# Nanobody mutations at the interface with RsfS

The target was the ribosomal silencing factor RsfS from Cyanobacteriota.

Target sequence: MRDRDQLNQSSTIATNPEAQGESQRLAWTIAQAASELQAEDIVLLQVTEVSYLADYFILATGNSKTQVRAISDAIQAKVASQTQQHPVRMEGQAERNWILQDYGDAIAHILLPEEREFYNIEAFWGHAERIDFQST

Starting nanobody, numbered sequentially along the chain: EVQLVESGGGLVQPGRSLTLSCAASGFTVSDYAMGWYRQAPGKQRELVAAINGGNTNYADSVKGRFTISRDNAKNSIYLQMNSLRPEDTALYYCARIDPRSPPSNIVWGQGTQVTVSS

The two are predicted to dock like this:
Amino acid sequence: MRDRDQLNQSSTIATNPEAQGESQRLAWTIAQAASELQAEDIVLLQVTEVSYLADYFILATGNSKTQVRAISDAIQAKVASQTQQHPVRMEGQAERNWILQDYGDAIAHILLPEEREFYNIEAFWGHAERIDFQST
Amino acid sequence: EVQLVESGGGLVQPGRSLTLSCAASGFTVSDYAMGWYRQAPGKQRELVAAINGGNTNYADSVKGRFTISRDNAKNSIYLQMNSLRPEDTALYYCARIDPRSPPSNIVWGQGTQVTVSS
Repeated sequence: MRDRDQLNQSSTIATNPEAQGESQRLAWTIAQAASELQAEDIVLLQVTEVSYLADYFILATGNSKTQVRAISDAIQAKVASQTQQHPVRMEGQAERNWILQDYGDAIAHILLPEEREFYNIEAFWGHAERIDFQST
Repeated sequence: EVQLVESGGGLVQPGRSLTLSCAASGFTVSDYAMGWYRQAPGKQRELVAAINGGNTNYADSVKGRFTISRDNAKNSIYLQMNSLRPEDTALYYCARIDPRSPPSNIVWGQGTQVTVSS
């Protein structure tokens, strides 16, 4: 089974709603899984870079290393079941201070509160469109 | 081989200006988000200024006084610090942020000391 649908390079254009649909649905799936595990401060950032890194960063806070691990596992499970996608790369699983899941079009960051506040990585994308997931 | 080297720190009087430099090697600064962090004695390291592409962001405590910039030809970033205050006294670090890596993998410089004497 090929887990690299991003290798097909489906075009995702930030200003085209139909072209954004697949990466937006992936990002939403990630955010939903985190919410189901009671993650806090779930934020989606729509990022635009010429280097083709990703269309979305999804940030979610777990309040313990155990919850960070559980959120990460839930994200992987939900994305696999709904899209048949798997991370092309994962980092931080052993330490669980900050777990990264790279799906190509979307990158999930699951962090402890102190890591999120200390590094403040959201500030580096301060001009990206911010979507607070818990808003209905 | 990936390295960040800060320079330009020193002792200055309140109200004066100072420019910090960060020379990068082993990678291209325009490919990454770059930032300046600082750590005052007894405090946690904090983000002061960030640059990513054409976008910049600042800590509230330095807005209007500090300016981050990038010179791609010199593969460097800078922090222009105006109207310096004793509270700005800290060890200043240049950092490279890779959004595809956890923050534990941030590349840090060794830091340059800025001391604003009252």

All complexes here were modelled and all binding outcomes predicted, with nothing measured.

## 1. P99I and R100E

In the binder's CDR3, Pro99 touched target Phe57 and Trp125 and made a backbone hydrogen bond to His109. Its neighbour Arg100 touched target Leu53 and Ile107, with a backbone bond to Arg89. The mutant came out level in the prediction, so the starting design remained the baseline. The His109 bond and Ile107 contact disappeared, apparently at little net cost.

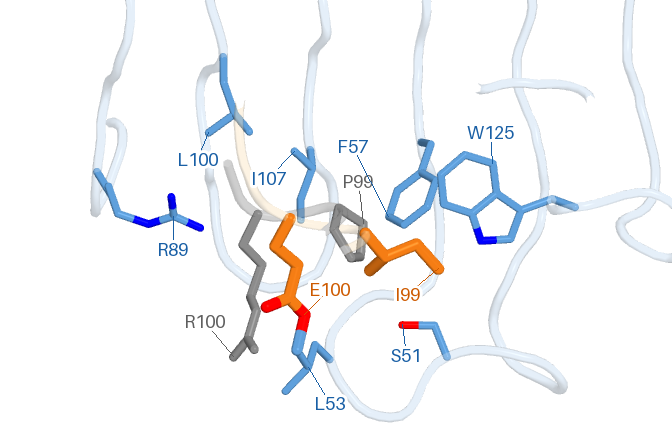
P99I and R100E (old side chains gray, new ones orange) are shown with target Leu53, Phe57, Arg89, Ile107 and Trp125 (blue). Only one of the repeated predictions is pictured each time, with dashes for its possible hydrogen bonds; the discussion ignores those that don't recur across predictions.

## 2. N55K and P99V

Asn55 in CDR2 hydrogen-bonded to target His127, while Pro99 lay against target Phe57 and Trp125. The prediction was roughly a tie, and neither mutation was kept. Lys55 and Val99 preserved the packing but lost the bonds to target His127 and His109. Like isoleucine, valine seemed an adequate nonpolar partner for the aromatic patch.

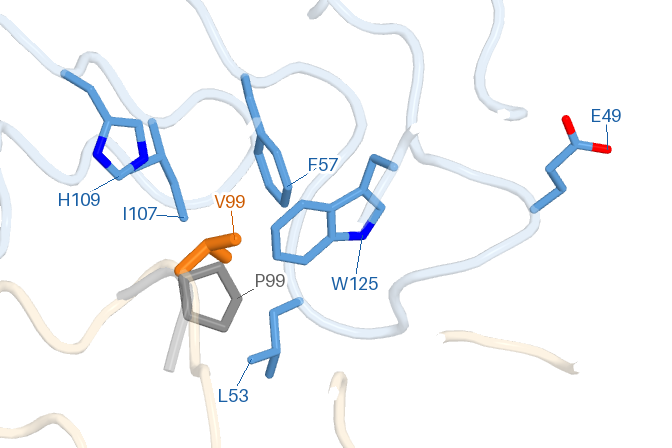
P99V is shown with target Leu53, Phe57, His109 and Trp125.

## 3. P102V and P103V

These CDR3 prolines both touched target Trp98, with Pro102 also reaching Glu91 and Leu100, and Pro103 reaching Tyr119. The mutant finished about even in the prediction and was set aside. The valines covered the same residues, suggesting that proline's ring was dispensable. Binder Ser101 and the Val102 backbone gained hydrogen bonds to target Glu91, while binder Asn57 lost its packing against target Ala123.

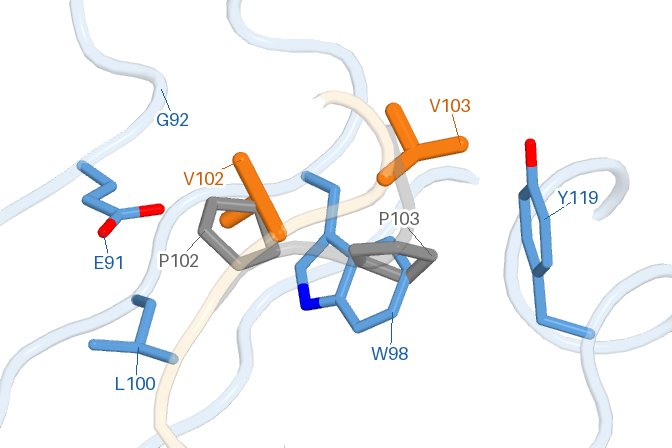
P102V and P103V appear with target Glu91, Trp98, Leu100 and Tyr119.

## 4. G35Y and I51Y

Gly35 in CDR1 and Ile51 in CDR2 only grazed target Phe124. This mutant came out far behind in the prediction and was dropped. It could not be placed reliably on the target. The large rings may have crowded Phe124 or disturbed the nanobody's fold, but their effects could not be separated.

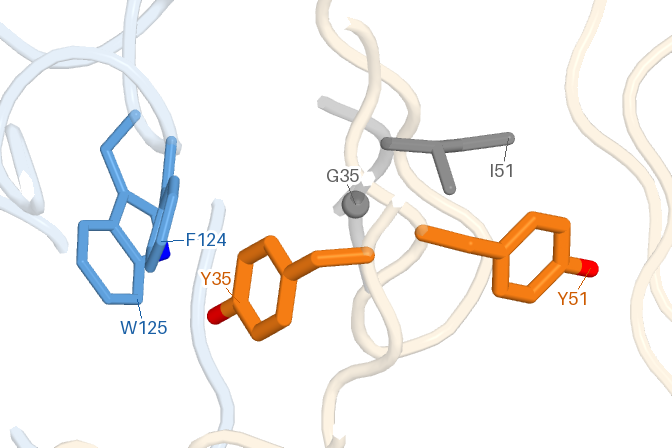
G35Y and I51Y are shown with target Phe124 and Trp125.

## 5. G35D

Binder Gly35, at the edge of target Phe124, was now mutated alone. The prediction put aspartate far behind the baseline, so glycine stayed. No dependable complex emerged. Burying a charge beside a phenyl ring is costly, and a simple lack of room would fit both this result and the tyrosine one.

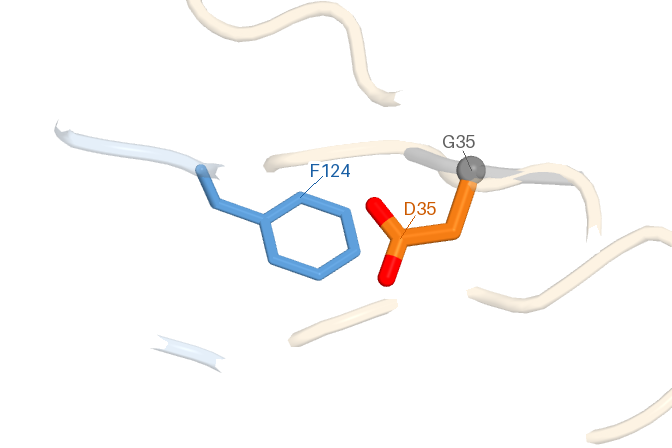
G35D is overlaid on the baseline's pose beside target Phe124.

## 6. A50R and P99Y

Ala50 in CDR2 rested against target Phe124, and Pro99 against target Phe57 and Trp125. The pair fell far behind in the prediction and was discarded, with no convincing binding arrangement. Position 99 had tolerated moderate aliphatic side chains, but tyrosine may have been too large. A long, charged arginine beside Phe124 was another plausible cause.

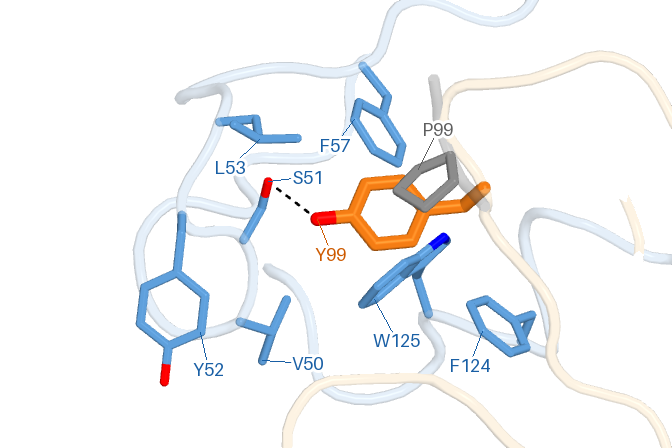
P99Y appears with target Tyr52, Leu53, Phe57, Phe124 and Trp125.

## 7. A50V and S101V

Binder Ala50 contacted target Phe124, whereas Ser101 in CDR3 only brushed target Arg89 and Leu100. The mutant came out behind in the prediction and was not kept. Its placement was too uncertain to assign contacts. Valine's branching could have been awkward at either position, since both had held small residues.

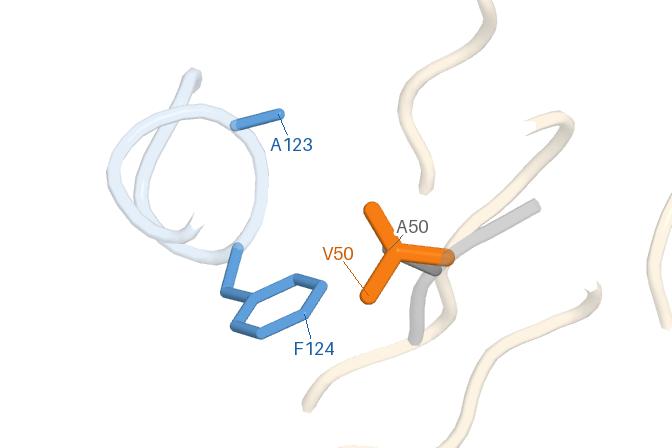
A50V is shown with target Ala123 and Phe124.

## 8. T56A

Thr56 in CDR2 had no lasting contact with the target. Mutant and baseline came out level in the prediction, and threonine stayed. Alanine made no stable contact either, so this side chain probably mattered little to the interface.

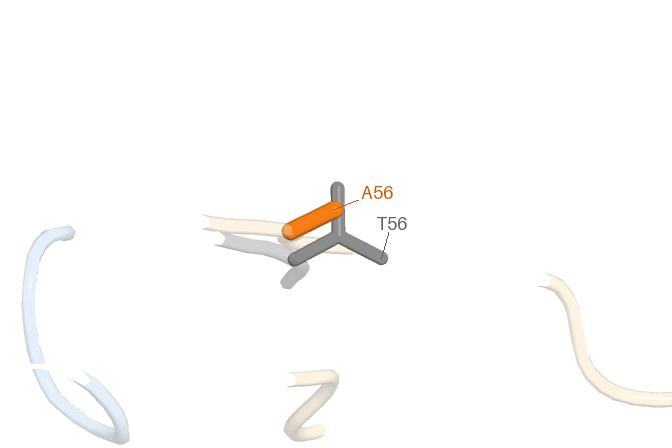
T56A is shown with no target residue near enough to draw.

## 9. P103I

Binder Pro103 lay against target Trp98 and Tyr119. Isoleucine came out ahead in the prediction, and this mutant became the baseline. Ile103 now touched target Glu91 and Trp98, while binder Ser101 and the Ser104 backbone gained hydrogen bonds to Glu91. A larger nonpolar side chain may have settled the loop against the target's strands. Merely removing proline seemed insufficient, since the earlier double valine mutant had only tied.

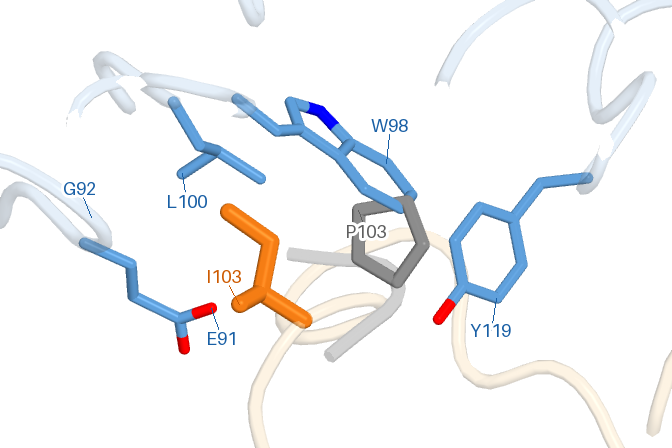
P103I appears with target Glu91, Trp98, Leu100 and Tyr119.

## 10. I103D

The binder's new Ile103 leaned on target Glu91 and Trp98. With aspartate there, the design landed far behind in the prediction, so isoleucine was retained. Asp103 held no persistent contact, plausibly because Glu91 repelled it and it offered Trp98 little nonpolar surface.

Elsewhere in the binder, Ser104 lost its backbone bond to Glu91, and Tyr37 lost its packing with target Tyr119. Arg100 stopped touching target Asp102 and sat near the target's similarly charged Arg89.

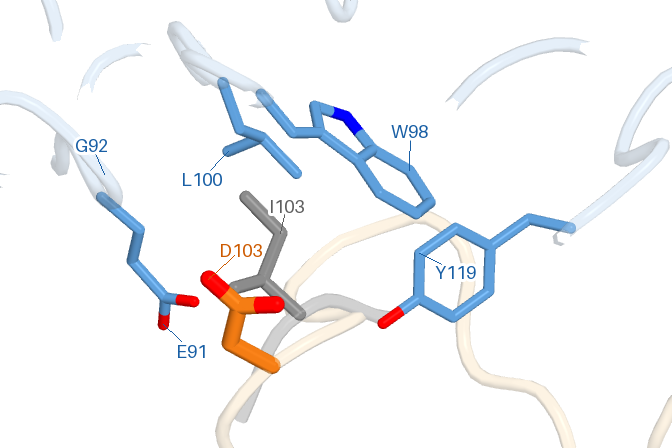
I103D is shown with target Glu91, Trp98, Leu100 and Tyr119.

## 11. S101V

In this baseline, binder Ser101 hydrogen-bonded to target Arg89 and Glu91. The prediction placed valine behind, and serine stayed. Val101 touched Arg89 but made neither bond, suggesting that these charged residues favored a hydroxyl. This mutation might also have contributed to mutant 7's setback, although the serine had been less engaged then.

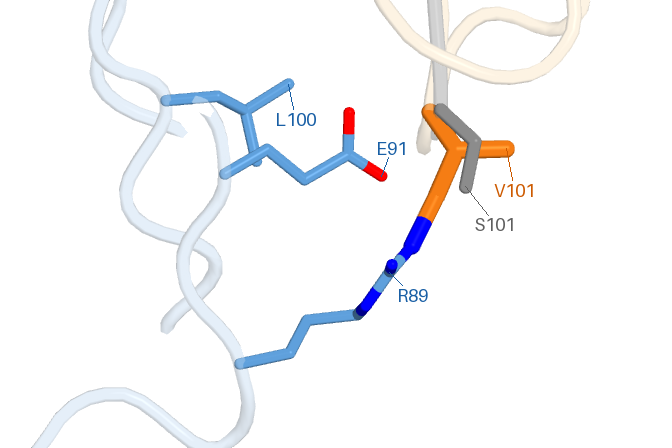
S101V appears with target Arg89, Glu91 and Leu100.

## 12. A33H and A50F

Ala33 in CDR1 and Ala50 in CDR2 both met target Phe124. The mutant came out far behind in the prediction and was dropped. Without a trustworthy complex, crowding could only be inferred: rings had replaced methyl groups around an already bulky target residue. Every mutant enlarging position 50 had now fallen behind, though always with a second mutation present.

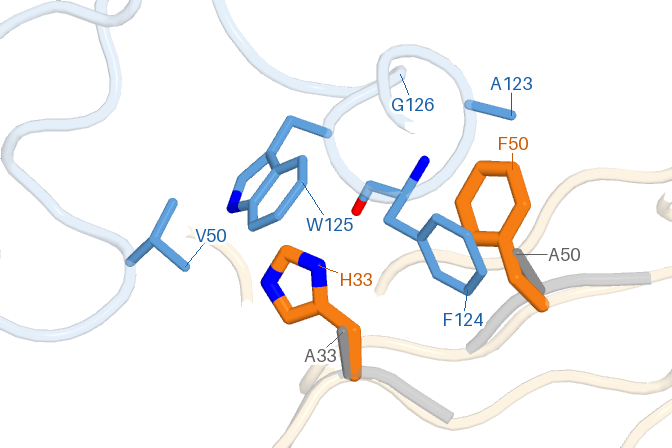
A33H and A50F are overlaid on the baseline's pose near target Ala123, Phe124 and Trp125.

## 13. I97T and R100N

Ile97 in CDR3 touched target Phe124. Binder Arg100, besides its original contacts, now formed a salt bridge with target Asp102 and hydrogen bonds to the backbones of Leu53 and Gly104. This pair finished far behind in the prediction and was not adopted.

Thr97 still touched Phe124. Asn100 kept the contacts with target Leu53, Ile107 and Arg89, but lost the salt bridge and the bonds to Leu53 and Gly104. That loss was a plausible cause, and R100E may have been tolerated earlier because those interactions had not yet formed. A polar threonine beside Phe124 could also have contributed.

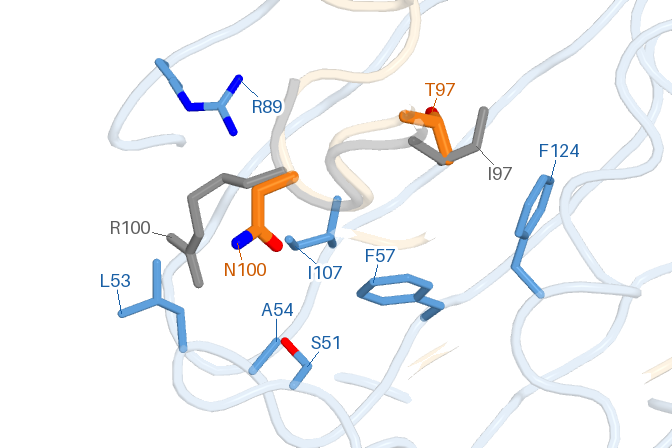
I97T and R100N are shown with target Leu53, Arg89, Ile107 and Phe124.

## 14. I97A and I106T

Near opposite ends of CDR3, Ile97 contacted target Phe124 and Ile106 contacted target Tyr119. The prediction put this mutant ahead, and both mutations joined the baseline.

Ala97 still reached Phe124. Thr106 kept its packing and added a hydrogen bond to Tyr119, which binder Pro102 now touched too. Threonine probably suited a tyrosine by offering both a methyl and a hydroxyl, while alanine may have given Phe124 room. Neither mutation was tested alone.

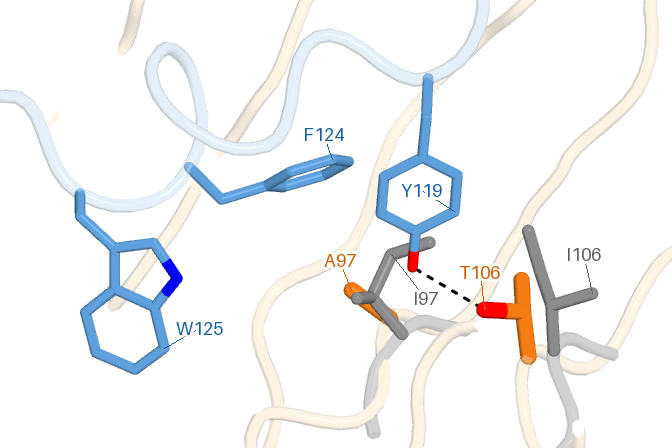
I97A and I106T appear with target Tyr119, Phe124 and Trp125.

## 15. S101Y and S104H

Both CDR3 serines hydrogen-bonded to target Glu91, and Ser101 also bonded to target Arg89. The mutant ended far behind in the prediction, leaving the baseline unchanged. No reliable binding geometry was found. Tyrosine and histidine can form hydrogen bonds, but one or both were probably too bulky for this compact network.

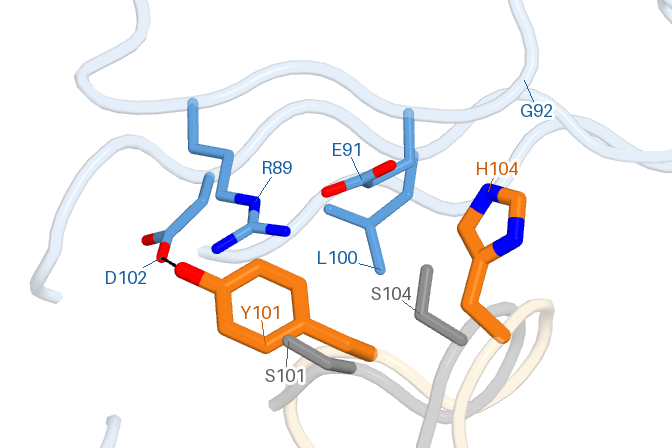
S101Y and S104H are shown with target Arg89, Glu91, Leu100 and Asp102.

## 16. A33P and N57D

Binder Ala33 touched target Phe124, while Asn57 in CDR2 lay against target Ala123 and hydrogen-bonded to its backbone. The pair came out ahead in the prediction and was kept.

Pro33 and Asp57 preserved the packing, but the bond from position 57 vanished. Binder Asn55 instead bonded to the Ala123 backbone and gained contact with target Gly126. Proline may have stiffened CDR1, or aspartate may have repositioned CDR2, so the credit belonged to the pair.

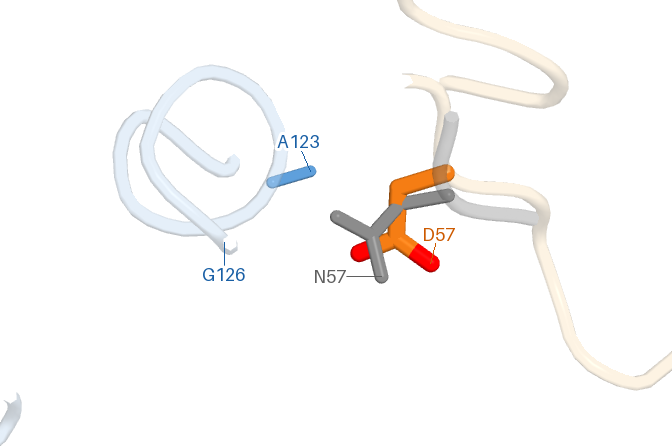
N57D appears with target Ala123 and Gly126.

## The final design and what RsfS favored

Mutant 16 was the best design, carrying A33P, N57D, I97A, P103I and I106T. It came out far ahead of the start in the prediction, with a confidently modelled interface.

Final sequence: EVQLVESGGGLVQPGRSLTLSCAASGFTVSDYPMGWYRQAPGKQRELVAAINGGNTDYADSVKGRFTISRDNAKNSIYLQMNSLRPEDTALYYCARADPRSPISNTVWGQGTQVTVSS

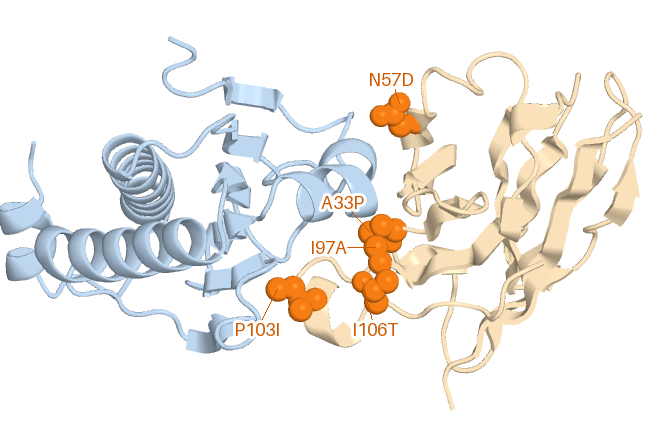
The final complex shows the target in pale blue and the binder in pale orange, with side chains changed from the start as orange spheres.

Around target Phe124, the predictions favored compact binder residues: Pro33, Gly35, Ala50 and Ala97. Framework Tyr37, Arg45, Leu47 and Trp108, never mutated, covered the target stretch from Phe118 to Phe124, while binder Asn52 and Asn55 bonded to its backbone. Position 106 did well with a threonine that both packed and hydrogen-bonded with target Tyr119.

Along the rest of CDR3, they favored moderate nonpolar side chains at 99 and 102, and isoleucine at 103 against target Trp98. Polar partners mattered too: Arg100 for target Asp102, and small hydroxyls at 101 and 104 for target Glu91.

The predictions argued most directly against aspartate at binder positions 35 and 103 and against losing the Ser101 hydroxyl. Paired mutations added more tentative warnings against bulk around target Phe124, rings in place of the CDR3 serines, and shortening Arg100 once its salt bridge had formed.